Antibody Fv variants against Acidiferrobacter 3-hydroxylacyl-ACP dehydratase

Target sequence: MGRAEIDGYLPHRGAMRLLAGVRAYDHDTIECLADGHRDPAHPLRARGRLGAACAIEYAAQAMAIHGALCGDGRTPPAGSLLAVRDIRLRVARLDDIEEDLLIHCHCLARDTRGASYRFLVATASSPLVSGRATVQFTALQGRAS

Starting Fv, with heavy chain (HC) and light chain (LC) each numbered sequentially: VH: QVQLQESGPGLVKPSETLSLTCTVSGFSDPIYADHWVRQAPGKGLEWLGVINLFGITNYNTPFTSRLTISVDTSKNQFSLKLSSVTAADTAVYYCARQDSRGNMHWGQGTLVTVSS VL: EIVLTQSPDFQSVTPKEKVTITCRASQSVGSLLHWYQQKPDQSPKLLIKHATELVSGIPSRFSGSGSGTDFTLTINSLEAEDAATYYCQQNKSKVGTFGQGTKLEIK

Folding the sequences together gives this model.
């Protein structure tokens, strides 16, 4: 699945679209590719650097795509990242990583309102950032109270 | 060069536990999932289960009460235990690792015979 | 539970001809259907992933098509080395399953 196909699953457009494609997915997991972290115009750069914690946004976008792919073709989530836990940073920054980024997420729990995941952002040779995250999806039936 | 090698007893008595270990070498990708698949003589492939890099397992439905897949990261190994075996569990057992690109790296398989 | 049914169970085929193997899923698997080749006394080999994506190093005479419940593996211009058993496999559910296999023999 390439970059153009991802656009149908995410509300973000242009520079905030961080993922280049989906490499694989199943009911519980998704793996995505990203290749824009060395771009000086990256929207999440601060003071010329892309901090390693920005990997969390890469993971959140992968989780949103996974929810859409497994959600019976319902409205793609206009979801938001609700919480993160157990974040481990093995590098300080992403902008000097030469290899492409691989984003792997495993769904721990899911319902119509959202999901929780474990994630790893890595290169093919090295882990970079890992943790747990919870995302919220937009429900198709009525409003939650 | 990625290599997977199954090891364990080739003969197991009925009602006992079949125990196999897969040793992985030459693999550096931090994203992977480890699978066990078996094939009874003259029959098709049967997926048994998977354990991912987070230690989370999924087992094929007929095996949920008898199957345990585990990892020993310090030895680059993952293991299979299948309890209460019968002659129907006689098969070639394969280990396989799925990498971050979706490619599968297979062991050569090991025959396990369940017999008195 | 997702059951994969392949057709045919076996087929004897003349070299250079086109071969079509089908796989039907009992419920939709989207594109999460993969094709394997297995030669006697060898480990399975992944040919096609995600229904249509040819694995690097696999000859271009192999192709996959379909989505949802109906899938096809096609071998254009069969070679003698393609004599093998072919399996479809799904991983849409948390439990992956294989089809029963299709054995190809060369006349």
């Amino acid at each position: 699945m390439g970059r153009a196909e991802i656009d149908g699953y995410l509300p973000h457009r242009g520079a905030m679209r961080l993922l280049a494609g989906v490499r694989a997915y199943d009911h519980d997991t998704i793996e995505c590719l990203a290749d824009g972290h060395r771009d000086p115009a990256h929207p999440l750069r601060a003071r010329g650097r892309l901090g390693a914690a920005c990997a969390i946004e890469y993971a959140a976008q992968a989780m949103a795509i996974h929810g859409a792919l497994c959600g019976d073709g319902r409205t793609p989530p206009a979801g938001s990242l609700l919480a993160v836990r157990d974040i481990r940073l093995r590098v300080a920054r992403l902008d000097d990583i030469e290899e492409d980024l691989l984003i792997h997420c495993h769904c721990l729990a899911r319902d119509t309102r959202g999901a929780s995941y474990r994630f790893l952002v890595a290169t093919a040779s090295s882990p970079l950032v890992s943790g747990r995250a919870t995302v919220q999806f937009t429900a198709l039936q009525g409003r939650a109270s | 060069q990625v290599q997977l090698q199954e090891s364990g007893p080739g003969l197991v008595k009925p009602s006992e536990t079949l125990s196999l270990t897969c040793t992985v070498s030459g693999f550096s990708d931090p994203i992977y999932a480890d699978h066990w698949v078996r094939q009874a003589p003259g029959k098709g492939l049967e997926w048994l289960g998977v354990i991912n890099l987070f230690g989370i397992t999924n087992y094929n439905t007929p095996f949920t009460s008898r199957l345990t897949i585990s990892v020993d990261t310090s030895k680059n190994q993952f293991s299979l235990k299948l309890s209460s075996v019968t002659a129907a569990d006689t098969a070639v057992y394969y280990c396989a690792r799925q990498d971050s690109r979706g490619n599968m790296h297979w062991g050569q398989g090991t025959l396990v015979t369940v017999s008195s | 539970e997702i059951v994969l049914t392949q057709s045919p169970d076996f087929q004897s085929v003349t070299p250079k001809e086109k071969v079509t193997i089908t796989c039907r899923a009992s419920q939709s698997v989207g594109s999460l259907l993969h094709w394997y080749q297995q030669k006697p006394d060898q480990s399975p080999k992944l040919l096609i992933k995600h229904a249509t994506e040819l694995v690097s190093g696999i000859p271009s005479r192999f192709s996959g098509s379909g989505s949802g419940t109906d899938f096809t593996l096609t071998i254009n211009s069969l070679e003698a080395e393609d004599a093998a058993t072919y399996y479809c496999q799904q991983n849409k559910s948390k439990v992956g399953t294989f089809g029963q296999g299709t054995k190809l023999e060369i006349k």

All structures and changes in binding described here come from computation, not from measurement.

Design 1. HC Gln98Arg and LC Asn91Thr are made together in the starting sequence, where HC Gln98 has no stable target contact and LC Asn91 rests against target Asp26. Predicted affinity: a large improvement over the start. HC Arg98, in CDR-H3, forms a salt bridge with target Glu31, while LC Thr91 only grazes target Asp26 and His27. The new charge pair is a plausible reason, but neither substitution is tested alone. Both enter the parent sequence, on which the next design is built.

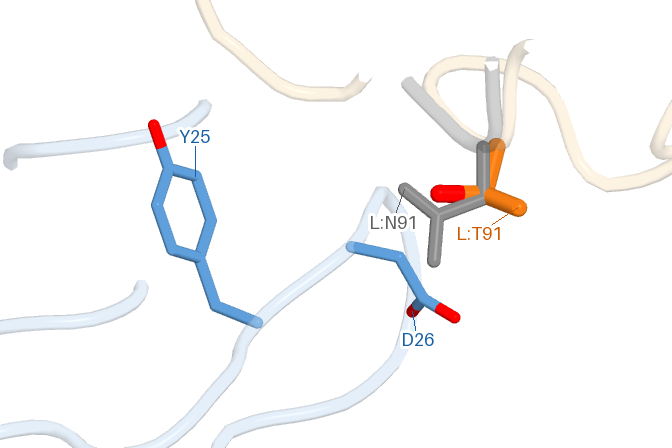
LC Asn91Thr beside target Tyr25 and Asp26, with the old side chain in gray, the new one in orange and target residues in blue. Each close-up shows one of several predicted models, with close polar atoms joined by dashes; a bond that most other predictions lack is treated as absent in the text.

Design 2. HC Ile31Phe changes a CDR-H1 residue that lies against target His104. Predicted binding goes down sharply from that of the parent sequence. The complex cannot be modelled reliably, so the new contacts are unknown. A rigid aromatic ring may be too bulky for the space that isoleucine fills.

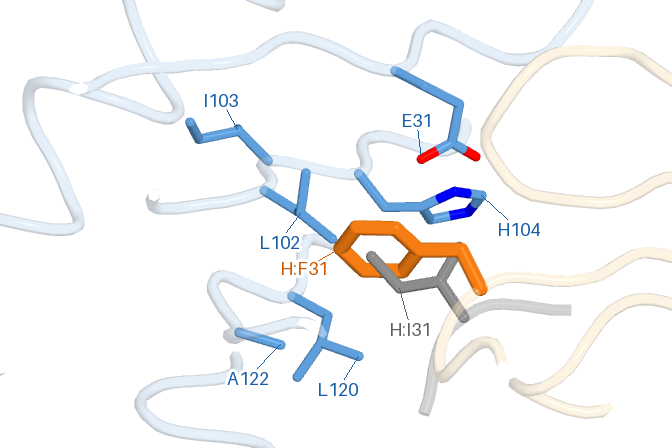
HC Ile31Phe, with target Leu102, His104, Leu120 and Ala122.

Design 3. HC Ile56Thr replaces a CDR-H2 side chain that touches target His106. The result is a much worse predicted binder than the parent sequence. No dependable binding geometry emerges. Threonine keeps the branched shape but is smaller and more polar, so it probably offers the histidine ring too little nonpolar surface.

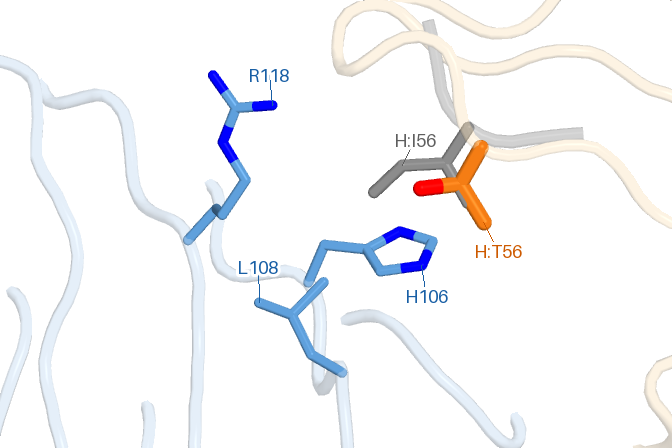
HC Ile56Thr overlaid on the parent's pose, with target His106, Leu108 and Arg118.

Design 4. HC Ser100Thr is paired with LC Thr91Ser. HC Ser100 lightly touches target Arg23, Glu31 and Leu102, and LC Thr91 grazes target Asp26 and His27. This binder is predicted to underperform the parent sequence by a wide margin. HC Thr100 meets target Leu102 and makes a backbone hydrogen bond to target Arg23. LC Ser91 makes only faint contacts, and LC Lys94 loses touch with target His27. The added contacts may come at the cost of loop fit, though either substitution could be responsible.

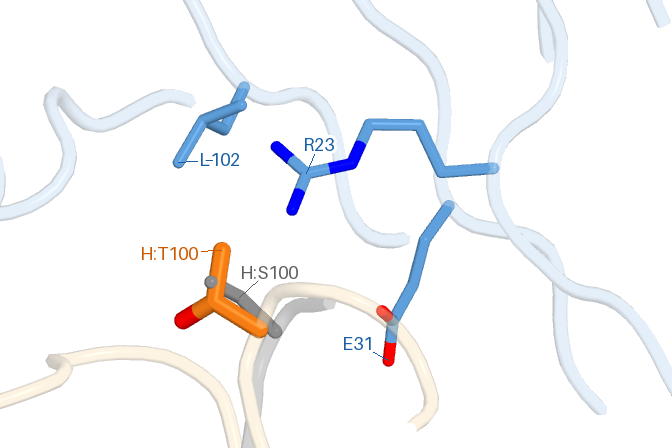
HC Ser100Thr, with target Arg23, Glu31 and Leu102.

Design 5. HC Ser28Thr alters a CDR-H1 residue that skims target Ala124 and Ser125. The modelled interaction keeps roughly the strength of the parent sequence. HC Thr28 just reaches target Ser125, suggesting that the extra methyl group has little to engage at this edge of the site. The parent keeps its serine.

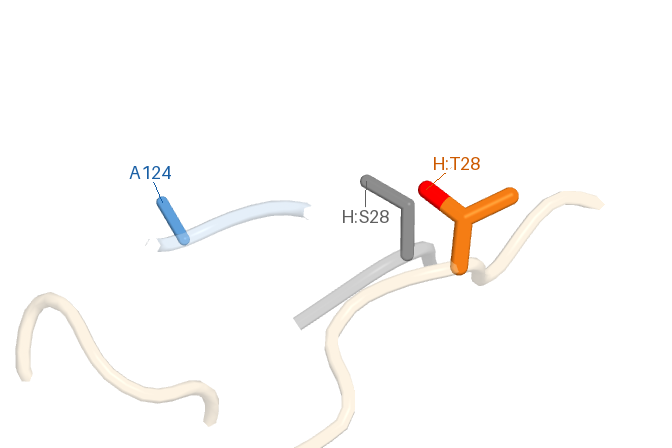
HC Ser28Thr near target Ala124.

Design 6. HC Ser28Asp and HC Arg98Ile replace the serine beside target Ala124 and Ser125 and the arginine paired with target Glu31. Predicted affinity: a steep decline from the parent sequence. The Fv cannot be placed on the target with confidence. Isoleucine cannot form a salt bridge, which may explain the decline, but the new aspartate could also contribute.

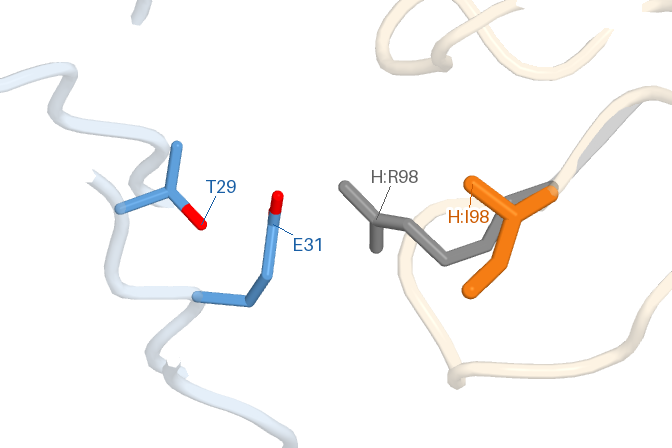
HC Arg98Ile overlaid on the parent's pose, with target Thr29 and Glu31.

Design 7. HC Asn58His comes with LC His50Gln. HC Asn58 has marginal contact with target Asp28, and LC His50 sits against target Ala24. Computed binding falls far below that of the parent sequence. HC His58 hydrogen-bonds to target Asp28, but LC Gln50 scarcely reaches target Ala24 and the Fv shifts on the target. The new bond may not make up for looser packing, although the effects of the two substitutions cannot be separated.

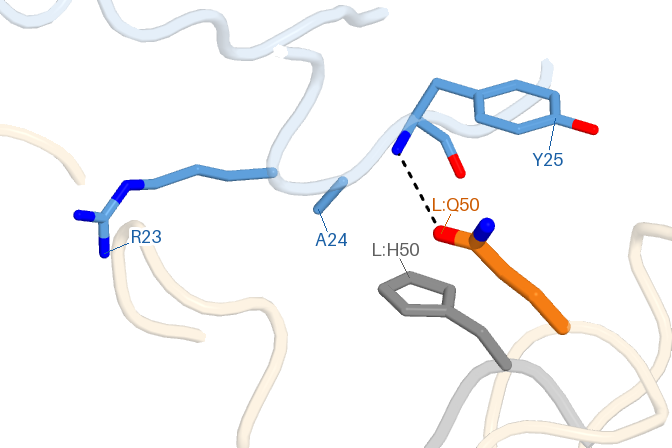
LC His50Gln, with target Arg23, Ala24 and Tyr25.

Design 8. LC Leu32Met changes a CDR-L1 residue in contact with target Tyr25 and Asp26. The prediction is a better binder than the parent sequence. Methionine keeps both contacts and also reaches target Cys70 on a helix, probably because it is longer and more flexible while still nonpolar. Elsewhere, HC Arg98 gains a salt bridge with target Asp26, and LC His50 settles against target Tyr25 and hydrogen-bonds to its backbone. LC Lys94 loses its packing against target Asp28. The substitution is carried forward.

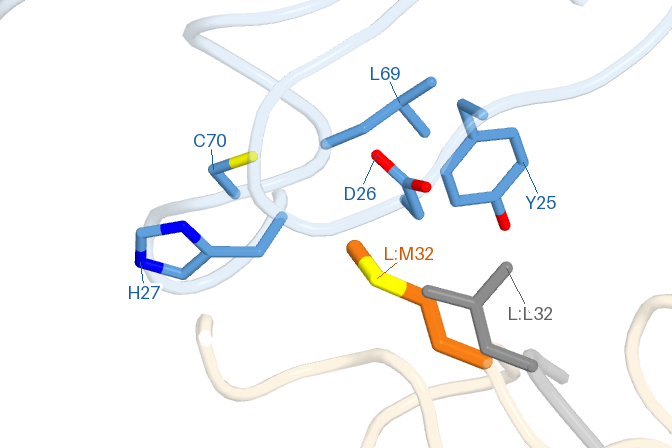
LC Leu32Met, with target Tyr25, Asp26, Leu69 and Cys70.

Design 9. HC Pro30Ile replaces a CDR-H1 proline resting on target loop residues Ala124 and Ser125. This variant is expected to outbind the parent sequence. HC Ile30 contacts target Ala122, Ser125, Ser126 and Pro127, and its backbone hydrogen-bonds to that of target Ala124. Isoleucine supplies a branched nonpolar side chain and the backbone NH that proline lacks, and both may help. HC Ser100 also gains a hydrogen bond to target Arg23, while HC Leu53 leaves target Leu120. The substitution joins the parent sequence.

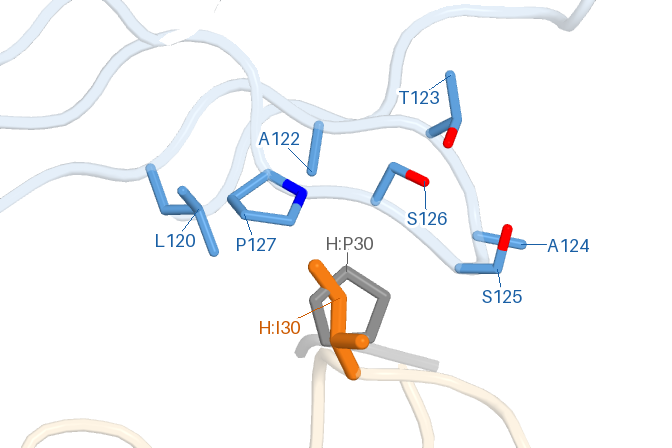
HC Pro30Ile, with target Leu120 and Ala122 through Pro127.

Design 10. HC Arg98His is combined with LC Lys92Asp. HC Arg98 now has a salt bridge with target Asp26 and a hydrogen bond to target Thr29, while LC Lys92 touches target Cys70. The modelled interaction loses a great deal of strength against the parent sequence. HC His98 only brushes target Ala24, as LC Asp92 does target His27. HC Ser100 loses its bond to target Arg23, though LC Lys94 gains packing against target Asp28. Both substitutions make the binder less positive near acidic target residues, so either may be costly.

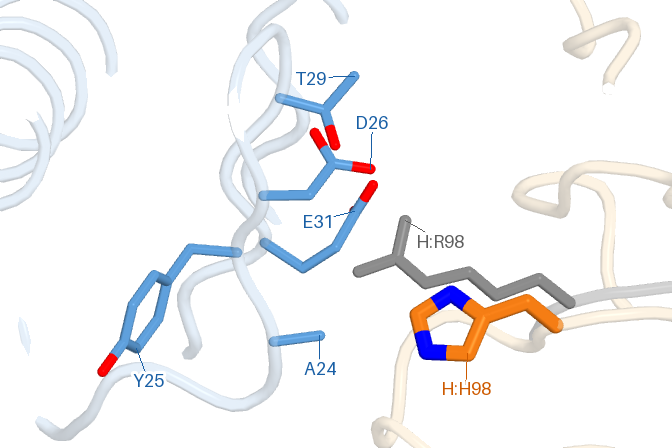
HC Arg98His, with target Ala24, Asp26, Thr29 and Glu31.

Design 11. HC Leu53Ile moves the branch point of a CDR-H2 side chain lying on target His104. Predicted affinity: no real departure from the parent sequence. Isoleucine keeps that contact, and HC Ile31 picks up target Leu120. Either isomer appears to cover the histidine adequately, and the leucine is retained.

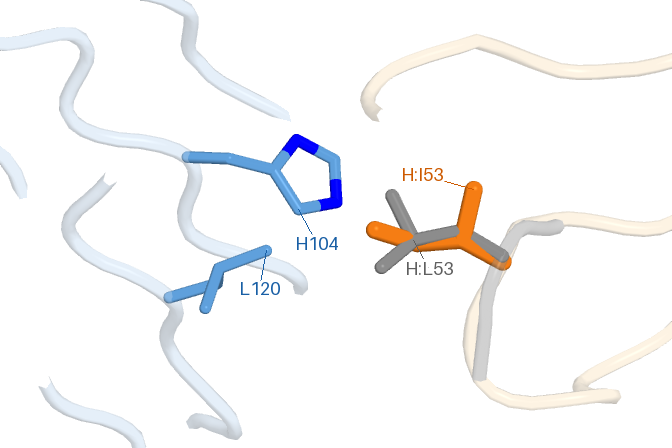
HC Leu53Ile, with target His104 and Leu120.

Design 12. LC Lys92Gly removes the CDR-L3 side chain that touches target Cys70. Predicted binding stays about level, and the parent sequence is kept. Glycine just grazes target His27, LC Met32 loses target Leu69, and LC Lys94 loses target His27. These contacts seem dispensable, which suggests that design 10 suffers from the HC Arg98 replacement or the added aspartate more than from losing this lysine.

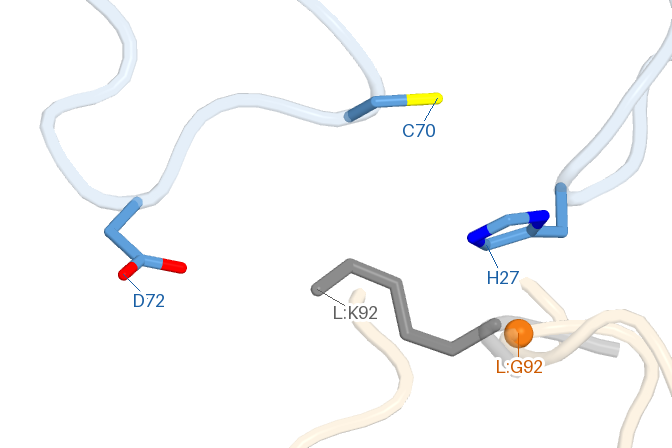
LC Lys92Gly, with target His27, Cys70 and Asp72.

Design 13. HC Ile30Phe replaces the isoleucine that contacts target Ala122 and Ser125 through Pro127 and bonds to the backbone of target Ala124. The result is a worse predicted binder than the parent sequence. Phenylalanine touches target Leu120 and Pro127 but loses the other contacts, including the hydrogen bond. Its ring probably keeps the two backbones from sitting close together.

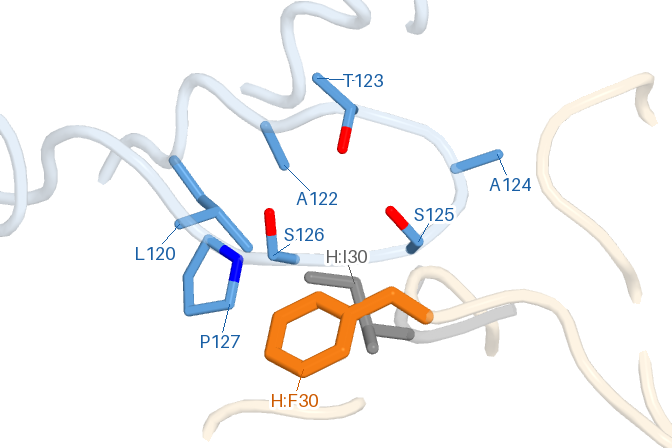
HC Ile30Phe, with target Leu120 and Ala122 through Pro127.

Design 14. LC Lys94Arg exchanges a CDR-L3 lysine that leans on target His27 and forms a salt bridge with target Asp28. This binder is predicted to roughly match the parent sequence, which stays unchanged. Arginine keeps the histidine contact without the salt bridge, so that charge pair may contribute little.

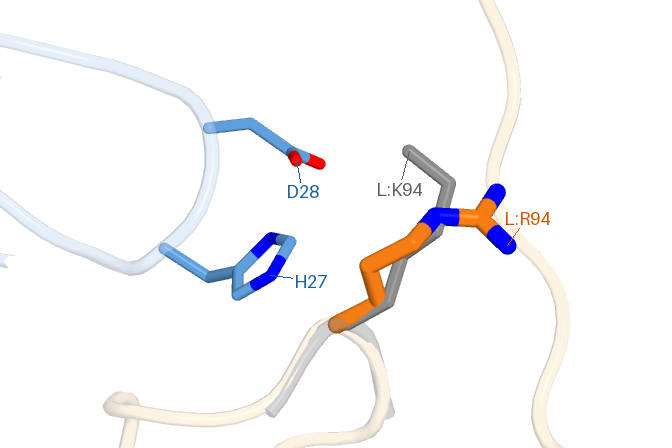
LC Lys94Arg, with target His27 and Asp28.

Design 15. HC Ile30Arg replaces the isoleucine seated against target Ala122 and Ala124 through Pro127. The computed interaction is far weaker than that of the parent sequence. Arginine still touches target Ser125, Ser126 and Pro127, but loses target Ala122 and the backbone bond to target Ala124. A long, charged side chain likely suits this uncharged patch poorly.

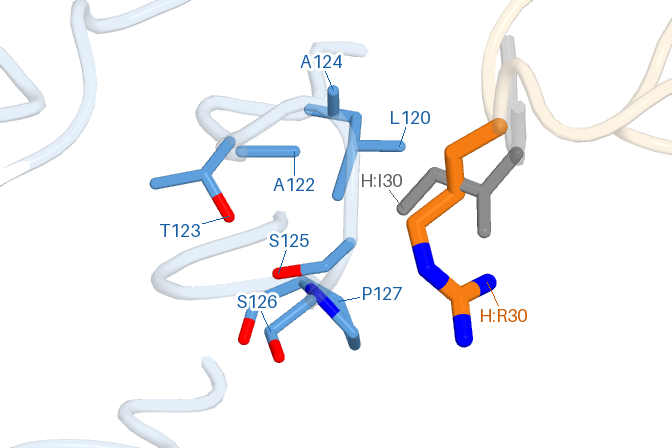
HC Ile30Arg, with target Leu120 and Ala122 through Pro127.

Design 16. HC Ile30Leu and HC Phe54Leu change that same isoleucine and a CDR-H2 ring spanning target His104, His106, Arg118, Phe119 and Leu120. Predicted affinity: a decline from the parent sequence. HC Leu30 keeps the backbone bond and most contacts, trading target Ala122 for Leu120, whereas HC Leu54 retains only target Arg118. Reduced coverage of the target's strands is a plausible cause, but neither substitution is isolated.

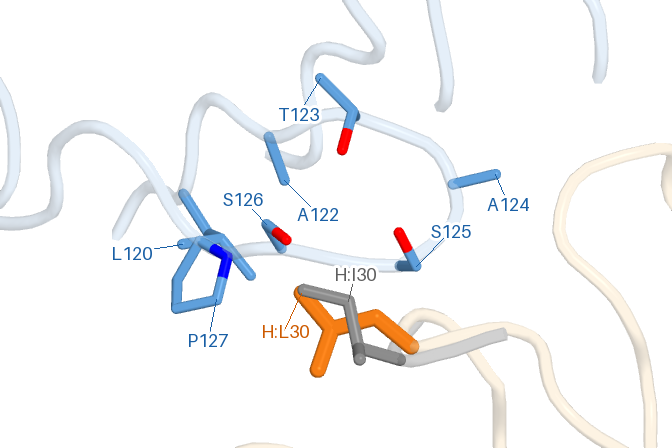
HC Ile30Leu, with target Leu120 and Ala122 through Pro127.

Design 9 is the best overall, carrying HC Pro30Ile, HC Gln98Arg, LC Leu32Met and LC Asn91Thr. It is predicted to bind far better than the start, and its interface is modelled with confidence.

Final sequence: VH: QVQLQESGPGLVKPSETLSLTCTVSGFSDIIYADHWVRQAPGKGLEWLGVINLFGITNYNTPFTSRLTISVDTSKNQFSLKLSSVTAADTAVYYCARRDSRGNMHWGQGTLVTVSS VL: EIVLTQSPDFQSVTPKEKVTITCRASQSVGSMLHWYQQKPDQSPKLLIKHATELVSGIPSRFSGSGSGTDFTLTINSLEAEDAATYYCQQTKSKVGTFGQGTKLEIK

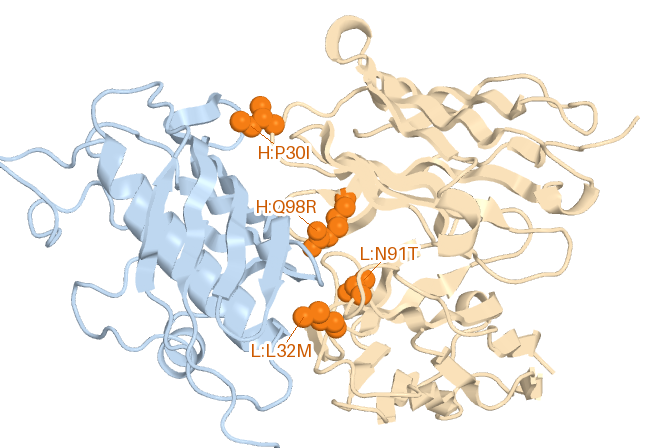
The final complex, with the target in pale blue, the binder in pale orange and side chains that differ from the start as orange spheres.

The predictions favor a nonpolar heavy-chain surface over the target's strands: isoleucine at HC 31 on target Leu102 and His104, isoleucine at HC 56 on target His106, leucine or isoleucine at HC 53, and probably an aromatic ring at HC 54. At HC 30 they favor a medium-sized aliphatic residue that allows a backbone hydrogen bond to target Ala124.

Around target Asp26, Thr29 and Glu31, they favor arginine at HC 98 together with threonine at LC 91, although neither position is varied alone. Flexible methionine at LC 32 links target Tyr25 with Leu69 and Cys70, and LC His50 and HC Ser100 appear worth keeping. HC 28 tolerates threonine, LC 92 glycine and LC 94 arginine, without predicted gain.

The predictions argue against phenylalanine at HC 30 or HC 31, arginine or proline at HC 30, and threonine at HC 56. They also disfavor the paired changes that remove HC Arg98 while adding an aspartate.